User: My target is the ribonuclease VapC from Actinomycetes: MIVLDASALVDVVADRPAKDAVLAQMEGEHIIAPGHQLAEVSSAVIRLLRADELSAVQARRALADAAALVQEVVPTDHDQLRRAFELRDSIRVLDGLYVALAERHRCRLVTTDGRLARAKPPCDVTFVEVP
My starting nanobody is: QVQLVESGGALVQPGGSLRLSCAASGFTDTYGWYRWYRQAPGKEREWVAGMFNPYGLKSYEDSVKGRFTISRDDARNTVYLQMNSLKPEDTAVYYCNVGDDENYWGQGTQVTVSS
How does it sit on the target?

Reply: Nothing here is measured in a lab: a model predicts the structures and judges each mutation's effect on the interface. Numbering runs sequentially along each chain, without an antibody scheme.

The nanobody's CDR2 lays F52, Y55 and L57 against a largely nonpolar helical patch that includes target V12, L23, M26, A68 and L69. Binder K58 and Y60 pair backbones with target G28, in a loop, while binder K65 forms a salt bridge with target E29. From CDR1, Y31 and W33 hydrogen-bond to target D65 and A68, respectively.

User: What happens with Y55R and S59F, both in CDR2?

Reply: The pair is predicted to destabilize the complex strongly. Y55 rests against target V12, K19, L23 and L69 and hydrogen-bonds to D65, while S59 hydrogen-bonds to target E29 and Q71. The mutant cannot be placed reliably, so its contacts are unknown, and neither mutation can be blamed alone.

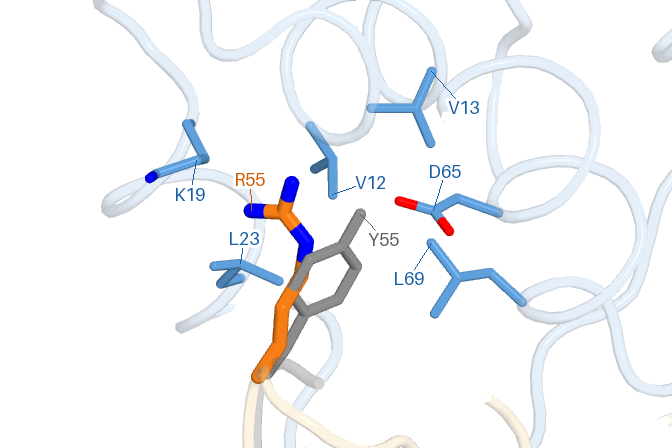
Y55R is shown with the old side chain gray, the new one orange, and target residues including V12, L23, D65 and L69 blue. Dashes in these pictures mark polar contacts in a single prediction; the discussion ignores those that don't recur across predictions.

User: What about S59R alone?

Reply: Strong destabilization is predicted. Arginine hydrogen-bonds to target H30 and touches Q71, but gives up serine's bonds to Q71 and the E29 backbone. Binder W33 and W47 also lose packing, suggesting that the longer side chain disturbs the surrounding fit.

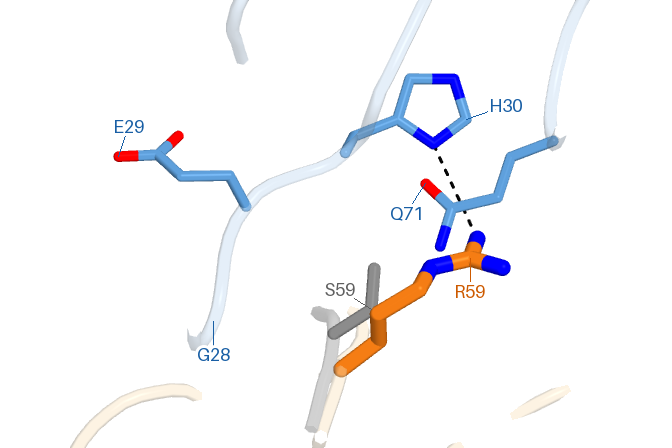
S59R appears beside target G28, E29, H30 and Q71.

User: And Y31H in CDR1, together with Y55R?

Reply: This design is also predicted to destabilize the complex greatly. It replaces both tyrosines that hydrogen-bond to target D65, and no dependable pose emerges. Both designs containing Y55R fare badly, perhaps because charge suits the nonpolar patch poorly, though neither isolates it.

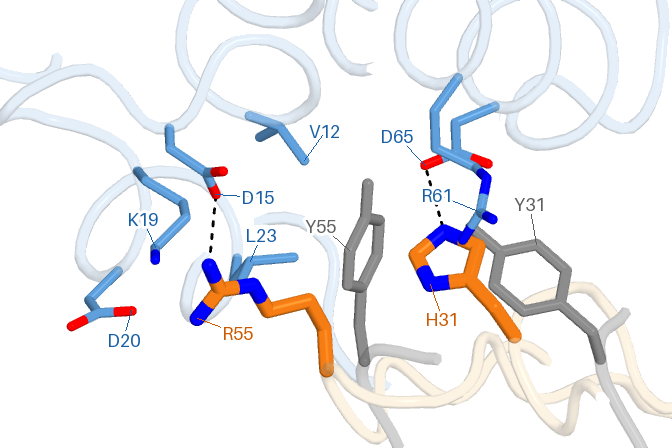
Y31H and Y55R are drawn with target residues including K19, L23, R61 and D65.

User: What does F52D do in CDR2?

Reply: It is predicted to destabilize the complex. Phenylalanine covers target D65, A68 and L69, whereas aspartate reaches only L69 and brings a negative charge to the patch. Binder R35 gains a hydrogen bond to the target, but Y31 and W33 lose theirs.

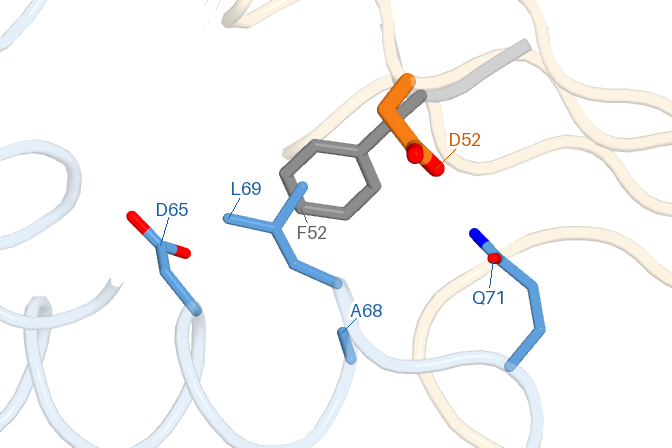
F52D is shown with target D65, A68, L69 and Q71.

User: How about W33Y in CDR1 with S59Y?

Reply: The prediction is a much less stable complex. Originally, W33 hydrogen-bonds to the target's A68 backbone and lies against L69 and Q71. A smaller ring there or extra bulk at binder position 59 could be responsible, but the mutant's placement is too uncertain to tell.

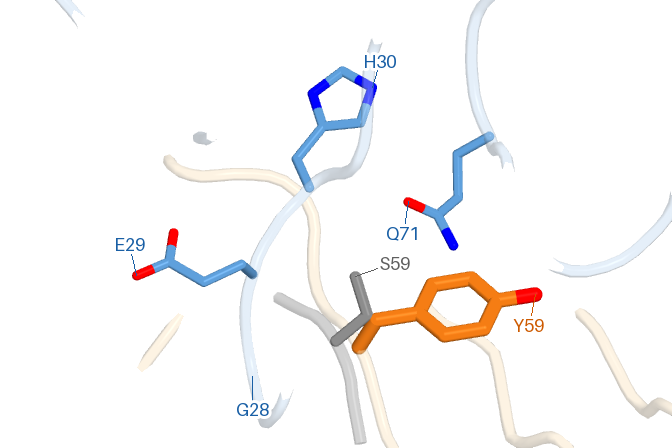
S59Y appears with target G28, E29, H30 and Q71.

User: And L57P in CDR2?

Reply: It is predicted to destabilize the complex severely. Leucine sits against target M26 and E27, and the mutant has no trustworthy pose. Proline restricts the backbone, so it may distort the adjoining stretch that pairs with target G28.

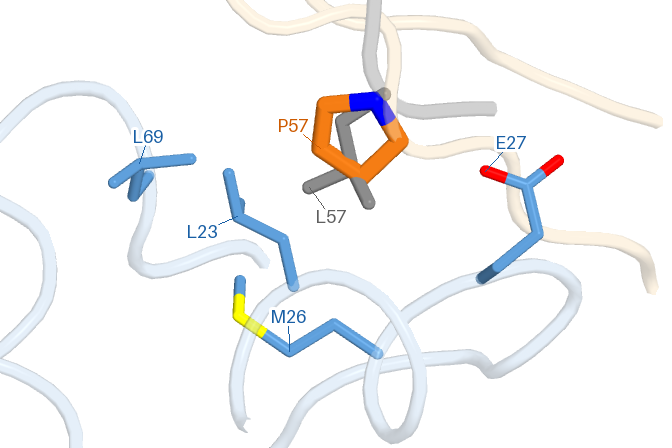
L57P is drawn among target L23, M26, E27 and L69.

User: What does F52H give?

Reply: A large predicted destabilization. The model cannot settle on a pose for it. Histidine is aromatic but smaller and more polar than phenylalanine, so it may cover target A68 and L69 poorly.

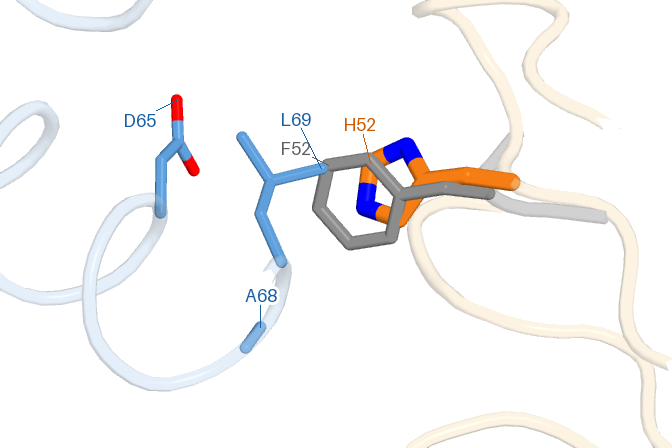
F52H is shown beside target D65, A68 and L69.

User: Suppose Y31D is combined with S59R?

Reply: Together they are predicted to destabilize the complex strongly. D31 trades the hydrogen bond to target D65 for a salt bridge with R61, but sits near D65's like charge. R59 spreads over the target loop and bonds to the E29 backbone. Binder Y60 loses its backbone pairing, and W33 and W47 lose packing, as they do with S59R alone.

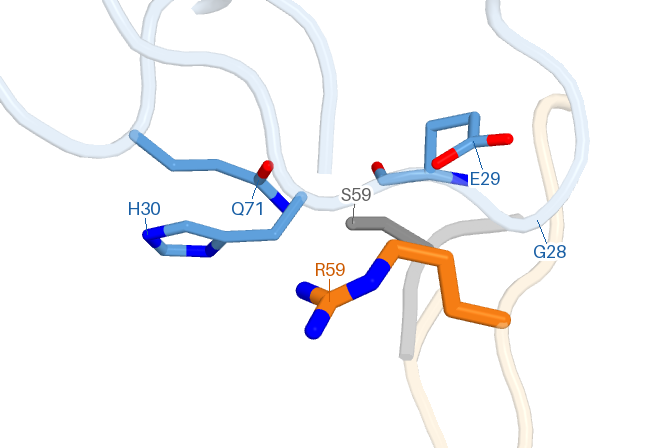
S59R is drawn with target G28, E29, H30 and Q71.

User: And F52L?

Reply: Leucine is predicted to destabilize the complex greatly, leaving no reliable pose. Being nonpolar is apparently insufficient here. Taken with aspartate and histidine, this suggests that the surface over target D65, A68 and L69 prefers a broad hydrophobic ring.

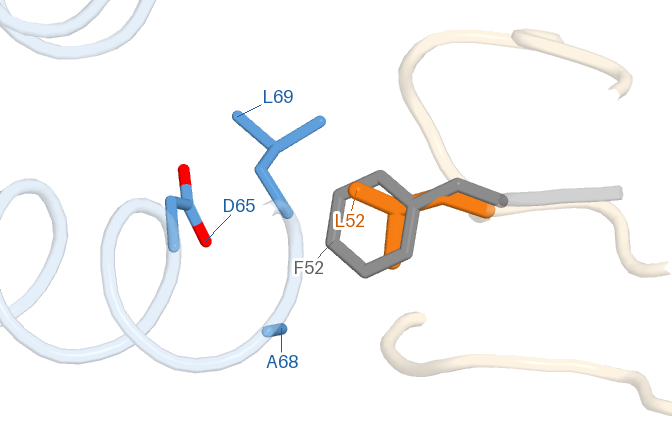
F52L appears with target D65, A68 and L69.

User: What about Y31S with K58R in CDR2?

Reply: Predicted stability is essentially unchanged, so the starting sequence remains the working design. Serine loses the hydrogen bond to target D65. R58 keeps its pairing with target G28 and adds a salt bridge and a backbone hydrogen bond to E27. The loss and gain may cancel.

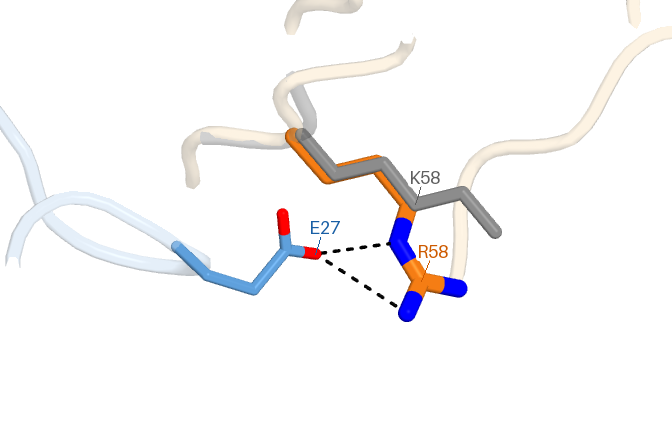
K58R is shown beside target E27.

User: And K58R with D100E in CDR3?

Reply: This pair is predicted to stabilize the complex, and it becomes the working design. R58 again engages target E27, while binder Y31, retained here, adds packing against target D65. Neither acid at binder position 100 makes a lasting contact. The E27 bonds are a plausible cause, but neither mutation is tested alone.

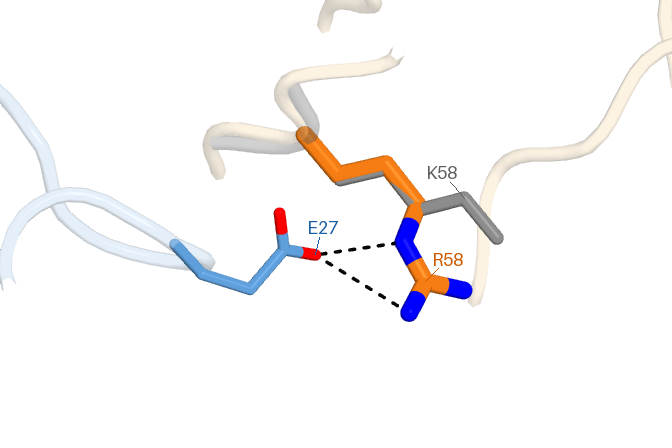
K58R is drawn with target E27.

User: From there, what do Y55L and L57M do?

Reply: They are predicted to destabilize the complex. L55 touches only target L69, losing V12, K19, L23 and the hydrogen bond to D65. M57 keeps target M26 but loses E27. Both replacements are hydrophobic, so shape, reach or the missing hydroxyl probably matters.

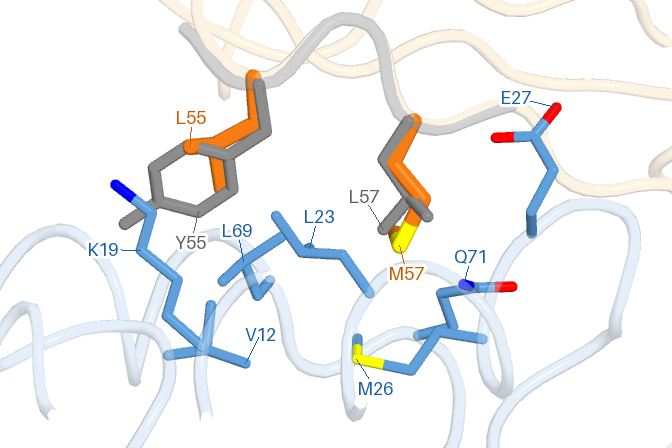
Y55L and L57M appear with target residues including V12, L23, M26, E27 and L69.

User: How about Y34A in CDR1 with P54R in CDR2?

Reply: Stabilization is predicted, and both join the working design. Unlike proline, which has no lasting contact, R54 forms a salt bridge with target D65 and lies against R61 despite their like charges. Binder D101 gains a salt bridge with target R61, and binder R35 bonds to the target's A68 backbone, while binder Y31 loses its contacts. Position 34 has no stable contact before or after, though an indirect contribution is possible.

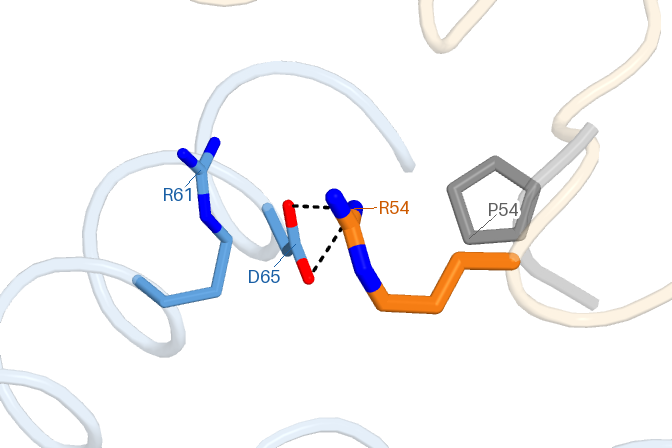
P54R is shown with target R61 and D65.

User: What about F52T and G56F in CDR2?

Reply: The complex is predicted to be strongly destabilized. Threonine loses all of F52's packing, and binder position 56 only grazes target E27 either way. Binder R35, Y60 and D101 also lose polar contacts. This fits the other substitutions at position 52, although G56F may share the blame.

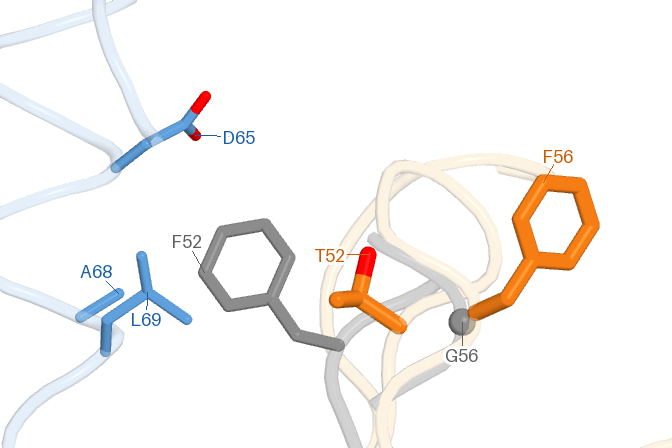
F52T and G56F are drawn with target D65, A68 and L69.

User: And G56N alone?

Reply: It is predicted to stabilize the complex and enters the working design. Like glycine, asparagine merely brushes target E27, so the contacts do not explain the gain.

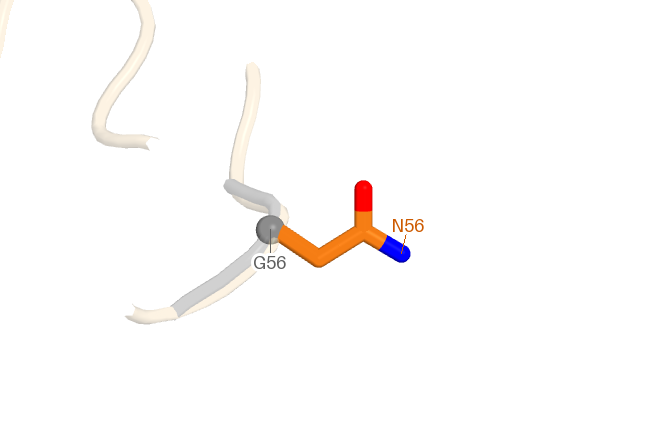
G56N is shown with no target residue near enough to draw.

User: What do R58L in CDR2 and D101S in CDR3 do?

Reply: They are predicted to destabilize the complex and are not kept. L58 still pairs with target G28 but loses the backbone hydrogen bond to E27. S101 cannot form the salt bridge to target R61, and binder E100 loses the one it has acquired with that residue. Either mutation could contribute.

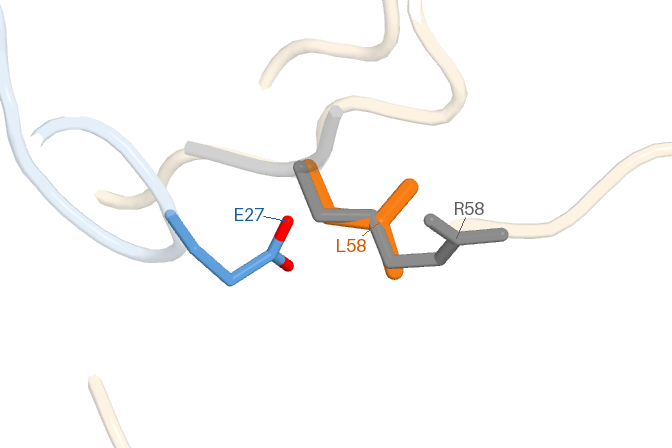
R58L appears beside target E27.

User: Which design comes out best overall?

Reply: The one carrying Y34A, P54R, G56N, K58R and D100E: QVQLVESGGALVQPGGSLRLSCAASGFTDTYGWARWYRQAPGKEREWVAGMFNRYNLRSYEDSVKGRFTISRDDARNTVYLQMNSLKPEDTAVYYCNVGEDENYWGQGTQVTVSS
Its complex is predicted to be far more stable than the starting one, with a confidently modelled interface.

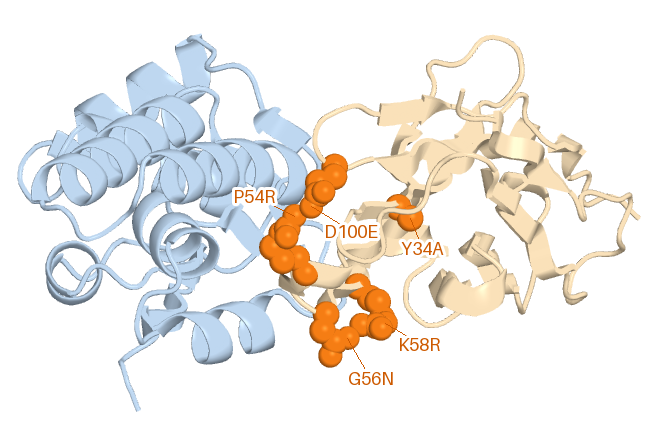
The whole final complex shows the target in pale blue, the binder in pale orange, and side chains that differ from the start as orange spheres.

User: What does this target want from a binder?

Reply: The predictions favor a hydrophobic CDR2 core on the target's helices: phenylalanine at 52, leucine at 57, and tyrosine at 55, which also hydrogen-bonds to target D65. Beside it, they favor a small polar S59 facing target Q71, with binder positions 58 and 60 pairing backbones with target G28 and framework W47 covering target H30.

Around the edge, they favor complementary charges: binder R54 with target D65, binder E100 and D101 with target R61, and binder K65 with target E29, though none is tested alone. Asparagine is preferred at binder position 56, for unclear reasons.

They argue against replacing F52, or placing proline at 57 or a bulky residue at 59. On the evidence of paired mutations, they also disfavor giving up Y55 or the CDR3 salt bridges.